# Mutational analysis of a nanobody against a thioesterase domain-containing protein

The target is a thioesterase domain-containing protein from unclassified Acidobacteriota.

Target sequence: MFGMKAGKLGPGRATLTLDTGPRHSHPQGVHGGVLAALADTALAMAIFTRLPARTWISTVEMKINYLAPHQRGRLRADARVLRQGKRWAVGEVEIRNSARELVAKSLLTYSIRPHEEKG

Starting nanobody, numbered sequentially along the chain: EVQLVESGGGTVQPGGSLRLSCEVSGTISRIIEMGWDRQAPGKQRELVATINFAGIAHYADSVKGRFAISRDKDKNTVYLEMNNLKPEDTAVYYCDVRYSPGGFSGPSESWGQGTQVTVSS

Folding the sequences together gives this model.
């Protein structure tokens, strides 16, 4: 998705990277939607490290703050689950550039439900 | 809509091996999980193996240690390596994809047409 690559995975944690290029940017920098997609994808991966087979998840809520401009280069998203119950998960993602500057920070809530019937 | 094409089925002797492939095409926002079910004649459909978005695999107890599921990172393709096949593995194997279509629609699931695996002496 958008050229995202998975890095380290652990229980409730995930790292994703994205090498940004022209398709991710406008003249003032990387599109905010790309950063939001990176954060959403990273936390989803972190949640999946703790899920059994055939479990559905959906993003219910996402807040993202864009903290610094980013023109080009590698972005790294570090996701961690803050709380994961049977029906809900809450987590956060920090997105940094290659200079380790915090480009964006997000808090997300996902719903979780078992797959019992085809929807 | 989404289409799934299974391939790699066939007839083998007990102890043999087969590799199933499933290629998913169509408009998908995000893949949640891919996997394989099977249905033998006169029996209910059962889960064989899944691999989720994070790359975590789950297996039915009856195939653990013999089957391996994997996914091509750059393609929407899932594979099932089946080793040390037994007569009880004879079934139609169905590929599935579970995905998020986006927007207000709930998660969706699509199944392939199935590929026959026959293990006979």
């Amino acid at each position: 998705m958008f050229g995202m690559k998975a890095g380290k995975l652990g229980p409730g944690r995930a790292t994703l990277t994205l090498d940004t290029g022209p398709r991710h940017s406008h003249p003032q920098g990387v599109h905010g939607g790309v950063l939001a997609a990176l954060a959403d994808t990273a936390l989803a991966m972190a949640i999946f490290t703790r899920l059994p087979a055939r479990t559905w998840i959906s993003t219910v809520e996402m807040k993202i703050n864009y903290l610094a401009p980013h023109q080009r280069g590698r972005l790294r998203a570090d996701a961690r689950v803050l709380r994961q119950g049977k029906r809900w998960a809450v987590g956060e993602v920090e997105i940094r550039n290659s200079a380790r500057e915090l480009v964006a920070k997000s808090l997300l809530t996902y719903s979780i439900r078992p797959h019992e019937e085809k929807g | 809509e989404v289409q799934l094409v299974e391939s790699g089925g066939g007839t083998v002797q007990p102890g043999g091996s087969l590799r199933l492939s499933c290629e998913v095409s169509g408009t998908i926002s995000r893949i949640i999980e891919m996997g394989w079910d099977r249905q033998a004649p006169g029996k209910q459909r059962e889960l064989v193996a899944t691999i989720n978005f994070a790359g975590i695999a789950h297996y039915a107890d009856s195939v653990k240690g013999r089957f391996a599921i994997s996914r091509d990172k750059d393609k929407n393709t899932v594979y099932l390596e089946m080793n040390n096949l037994k007569p009880e593995d004879t079934a139609v194997y169905y590929c599935d994809v579970r995905y998020s279509p986006g927007g207000f629609s709930g998660p969706s699931e699509s199944w392939g047409q199935g590929t026959q695996v026959t293990v006979s002496s």

All structures and effects on binding described here are predicted by computation; none has been measured in a laboratory.

(1) The CDR1 mutation S29→F leaves the ranking essentially unchanged. The serine only grazes target M1, and the phenylalanine makes similarly slight contact with target F2. The ring apparently buries too little surface to matter, and the starting design remains the incumbent.

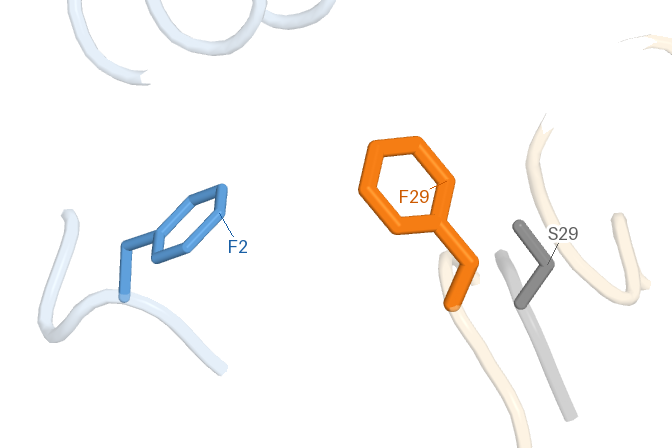
S29→F beside target F2, with the old side chain in gray, the new one in orange and the target in blue. Throughout, dashed lines are the polar contacts of just the one model drawn; only those that persist from model to model count as bonds in the text.

(2) R98→G, in CDR3, is predicted to weaken binding severely. The arginine lies against target R54 and W56 and hydrogen-bonds to the backbone of R54 and T55, despite sharing the positive charge of R54. With glycine, the nanobody cannot be placed reliably on the target, so there are no new contacts to compare. The cause may be the missing side chain, the backbone flexibility that glycine introduces, or both. R98 is retained.

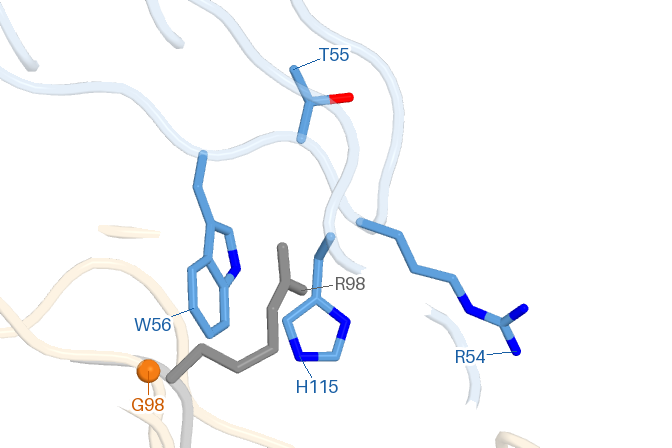
R98→G with target R54, T55, W56 and H115.

(3) With I32→Y in CDR1, the design outperforms the incumbent in silico. Both side chains rest against target F48, but tyrosine offers an aromatic face that may suit this exposed ring better. Contacts also appear elsewhere: binder R30 meets target T41 and hydrogen-bonds to it, while binder A54 reaches target T49. The gain may therefore reflect better seating of CDR1 and CDR2 along this helical stretch. Y32 is carried forward.

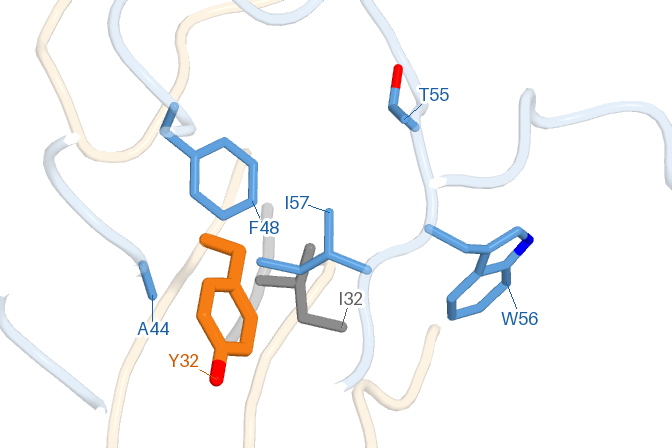
I32→Y among target A44, F48, T55, W56 and I57.

(4) Computed binding holds steady after T50→V in CDR2. Threonine contacts target A53 and R54, whereas valine, which has a methyl in place of the hydroxyl, keeps only A53. Binder Y32 and F53 gain contact with target W56 and A44, respectively, while binder R30 and I56 lose their packing against target T41 and T49. These shifts may offset one another, and the hydroxyl seems dispensable. The incumbent stands.

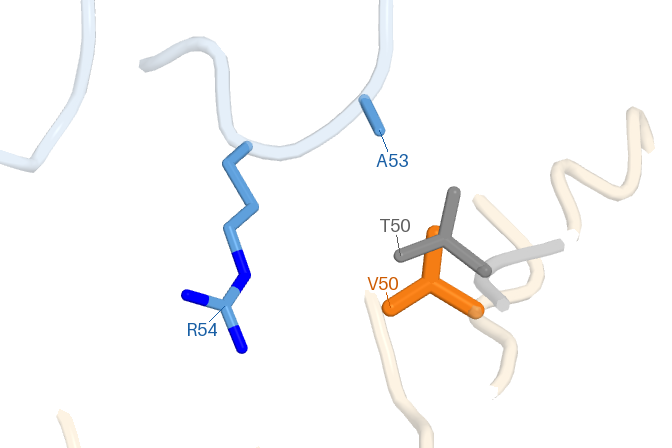
T50→V next to target A53 and R54.

(5) The CDR2 mutation F53→L is predicted to strengthen binding. Phenylalanine sits against M45 and F48 on the target helix; leucine keeps these partners and adds A44. A branched aliphatic chain may follow this hydrophobic surface more closely than a flat, rigid ring, particularly where it must approach a side chain as short as alanine. The L53 design becomes the incumbent.

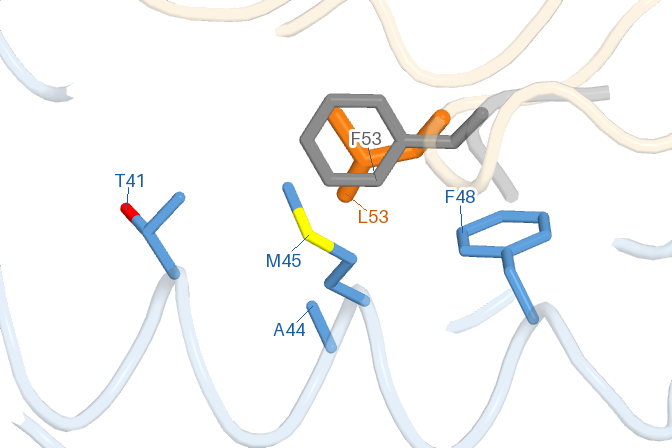
F53→L with target T41, A44, M45 and F48.

(6) I56→V, in CDR2, ranks about level with the incumbent. Isoleucine leans on target T49, whereas the shorter valine merely brushes F48 and T49. Binder D96 also loses its packing against target R54. A smaller nonpolar, β-branched residue thus appears sufficient here, but it offers no advantage, and I56 stays.

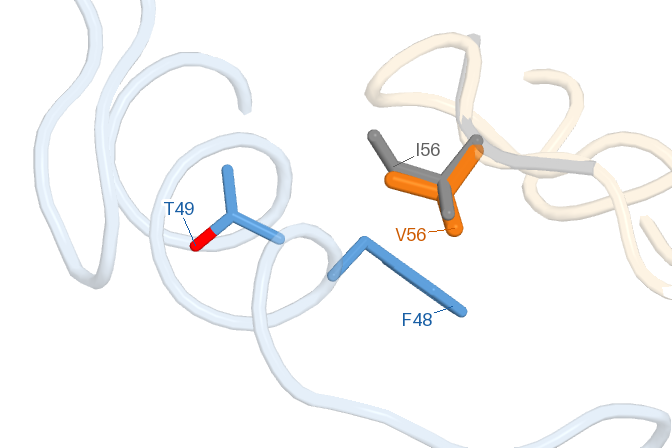
I56→V near target F48 and T49.

(7) D96→E, in CDR3, makes no appreciable difference to predicted binding. Aspartate and glutamate each lie against target R54 and form a salt bridge with it. The flexible side chains presumably accommodate the extra methylene without disturbing the charge pair. The incumbent keeps D96.

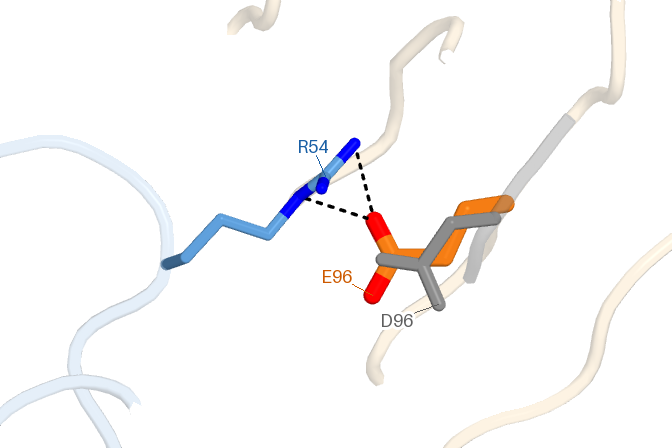
D96→E beside target R54.

(8) The CDR1 variant S29→A performs much like the incumbent in silico. Alanine skims target M1 just as serine does, which suggests that the hydroxyl contributes little at this edge of the interface. The mutation is not adopted.

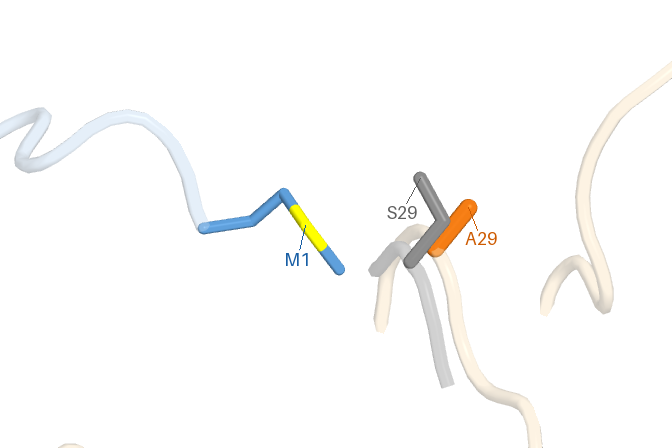
S29→A beside target M1.

(9) Computed binding goes down with E109→S in CDR3. The glutamate rests against target W56, whereas serine has only glancing contact with target E117 and K118. Binder R98 gains contact with target H115, but loses W56 and its hydrogen bond to the R54 backbone; binder D96 also loses its packing against R54. The longer glutamate probably both covers the tryptophan and helps to organize neighboring CDR3 side chains. E109 is retained.

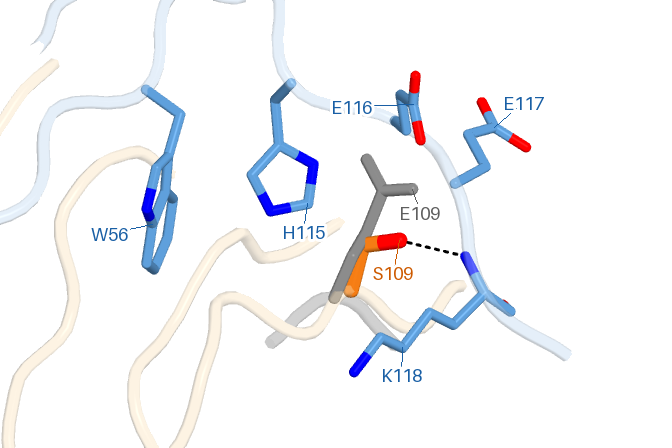
E109→S with target W56, H115, E116, E117 and K118.

(10) I56→S, in CDR2, ranks far worse than the incumbent. The contact with target T49 disappears, and serine finds no lasting partner. Binder H58 also loses its hydrogen bond to the backbone of target L51, and binder D96 its packing against target R54. Valine gave up the same D96 contact, and most of the T49 contact, without penalty. A likelier explanation is therefore that nonpolar bulk at position 56 supports the CDR2 conformation that positions H58. The incumbent is unchanged.

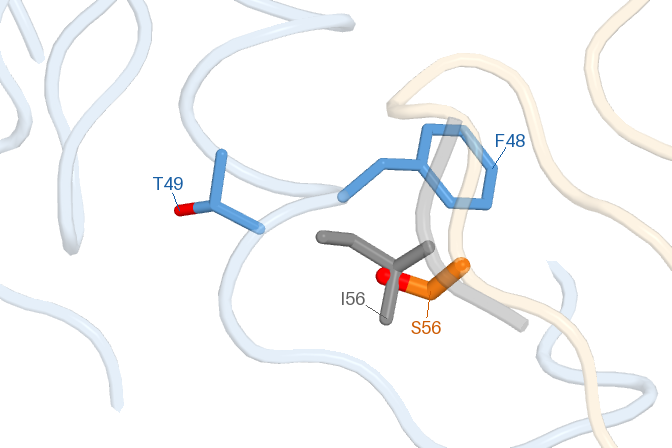
I56→S near target F48 and T49.

(11) The CDR2 variant T50→I is expected to be a much weaker binder. Like valine in round 4, isoleucine keeps target A53 and loses R54, so that loss alone cannot explain the result. Here, however, other binder interactions with R54 go as well: the salt bridge from E33, the packing of D96 and the backbone hydrogen bond from R98. The additional carbon plausibly crowds the site that receives this target arginine. T50 stays.

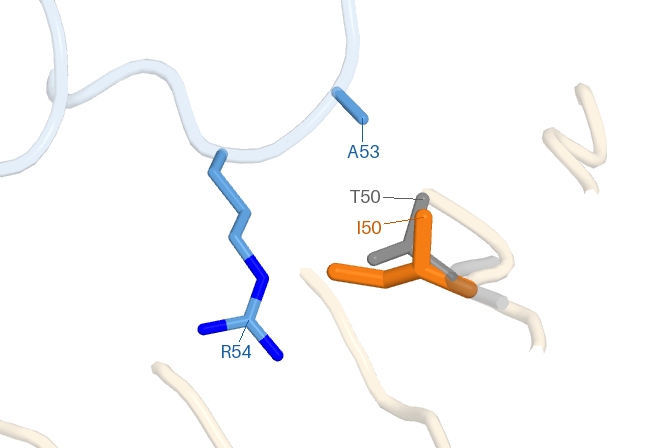
T50→I next to target A53 and R54.

(12) Introduced together, S29→F in CDR1, L53→M in CDR2 and G103→L in CDR3 are predicted to strengthen binding. F29 settles against target M1 and F2, where serine only grazed M1. M53 keeps the leucine's contacts with target A44, M45 and F48, and L103 reaches target A37, where glycine had no consistent partner. The added hydrophobic contact may outweigh the losses at target R54, namely the salt bridge from binder E33 and the packing of binder D96. No single mutation can be credited: S29→F alone was neutral on the starting design, and the others are not isolated. All three pass into the new incumbent.

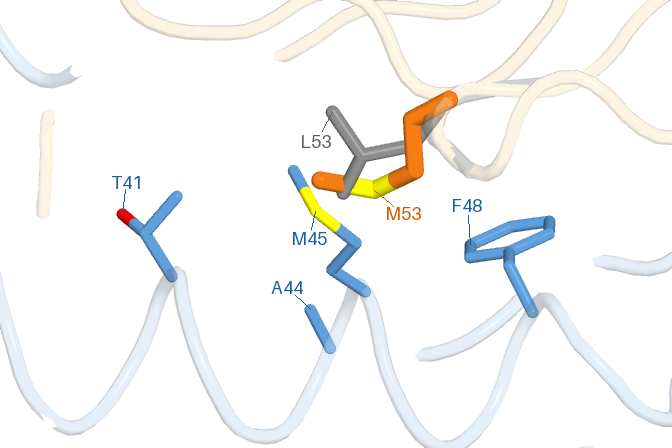
L53→M with target T41, A44, M45 and F48.

(13) The ranking hardly moves with Y99→H in CDR3. Neither ring maintains contact with the target, which probably explains the tolerance. A new contact between binder R30 and target M1 brings no evident benefit, and Y99 is kept.

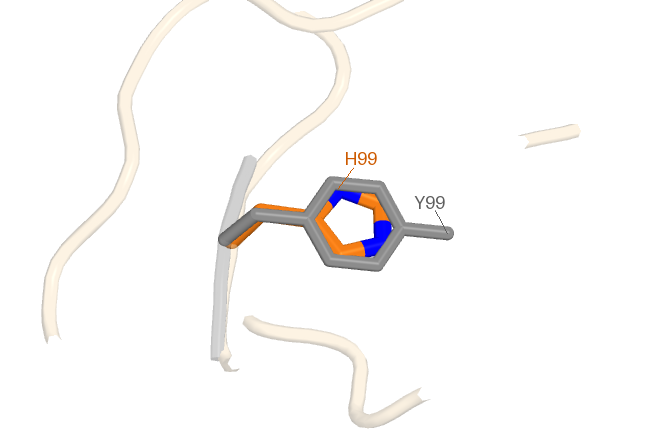
Y99→H, with no target residue near enough to be drawn.

(14) L103→D, in CDR3, leaves computed binding about where it was. The leucine's contact with target A37 is lost, and the new carboxylate lies near the similarly charged target D40. Both changes would ordinarily be unfavorable, so the contacts do not explain the outcome. It does suggest that the A37 contact is not essential to the gain in round 12. The incumbent retains L103.

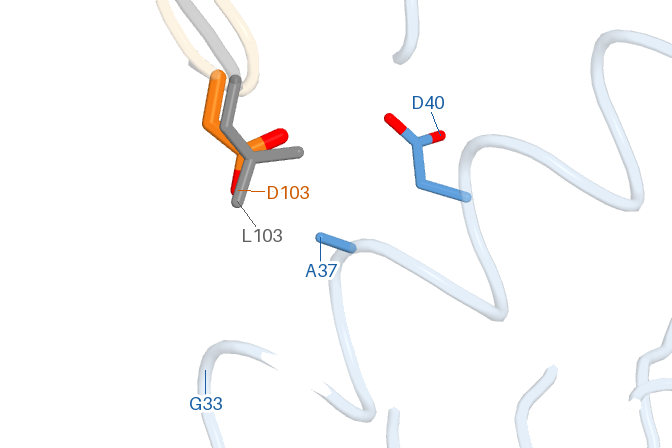
L103→D near target G33, A37 and D40.

(15) With R98→T in CDR3, the design ranks about the same as the incumbent. Arginine lies against target R54, W56 and H115, hydrogen-bonding to H115 and the R54 backbone; threonine only brushes W56 and H115. Binder F29 also loses target M1. In exchange, a positive charge beside target R54 is removed and binder E33 regains its salt bridge to that residue, which may compensate. The severe result in round 2 may thus owe more to glycine than to the absence of arginine, although the two backgrounds differ. R98 remains.

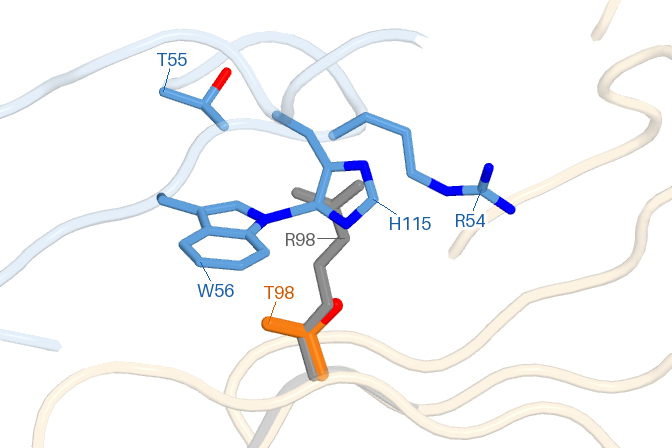
R98→T with target R54, T55, W56 and H115.

(16) The CDR2 mutation N52→S underperforms in silico. Asparagine both touches target F48 and hydrogen-bonds to its backbone. Serine preserves the contact but not the bond, probably because it is too short to reach. Elsewhere, binder I56 gains contact with target T49, while binder F29 loses target M1. The missing hydrogen bond is the most direct explanation, and N52 is retained.

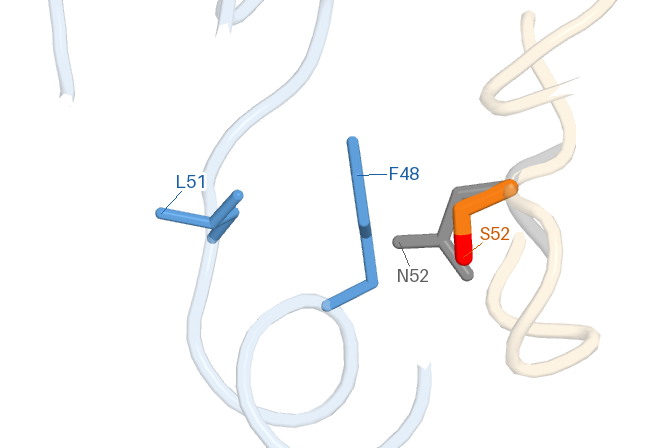
N52→S beside target F48 and L51.

The best design overall is the incumbent from round 12, which ranks far better than the starting nanobody and has a confidently predicted interface. It differs from the start by S29→F, I32→Y, F53→M (by way of leucine) and G103→L.

Final sequence: EVQLVESGGGTVQPGGSLRLSCEVSGTIFRIYEMGWDRQAPGKQRELVATINMAGIAHYADSVKGRFAISRDKDKNTVYLEMNNLKPEDTAVYYCDVRYSPGLFSGPSESWGQGTQVTVSS

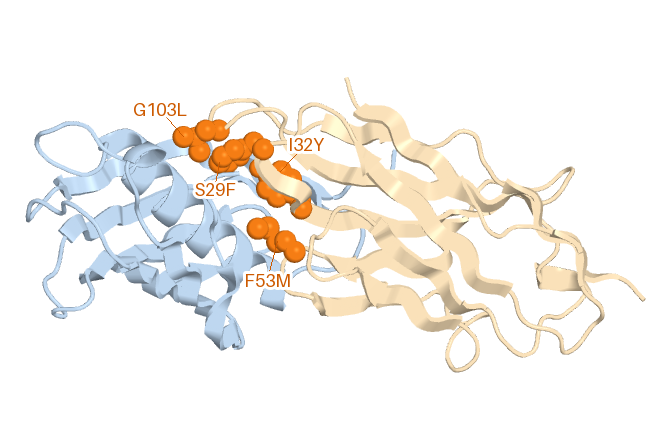
The final complex, with the target in pale blue, the binder in pale orange and the side chains that differ from the start as orange spheres.

The predictions favor a binder that covers the hydrophobic helical patch at target A44, M45 and F48. On the binder, tyrosine is preferred to isoleucine at position 32, and position 53 is well served by a flexible nonpolar chain: leucine, or methionine as part of the combination with F29 and L103. Polar anchors accompany this packing, with binder N52 and H58 bonding to the target backbone at F48 and L51, and binder R30 engaging target D40 and T41. Of these anchors only N52 is tested, and it is preferred to serine.

The other center of the interface is target R54 and nearby W56. In the model, binder D37 and D96 form salt bridges with the arginine, E33 bonds to its backbone, and L47 and T50 lie against it, while R98, P107 and E109 cover the tryptophan. The predictions accept either acidic residue at binder position 96 and favor threonine or valine at 50, isoleucine or valine at 56, and glutamate at 109. Positions 29, 99 and 103 tolerate the single mutations tried, and 98 tolerates threonine. The changes to avoid are extra bulk at 50, glycine at 98, and shortening to serine at 52, 56 or 109.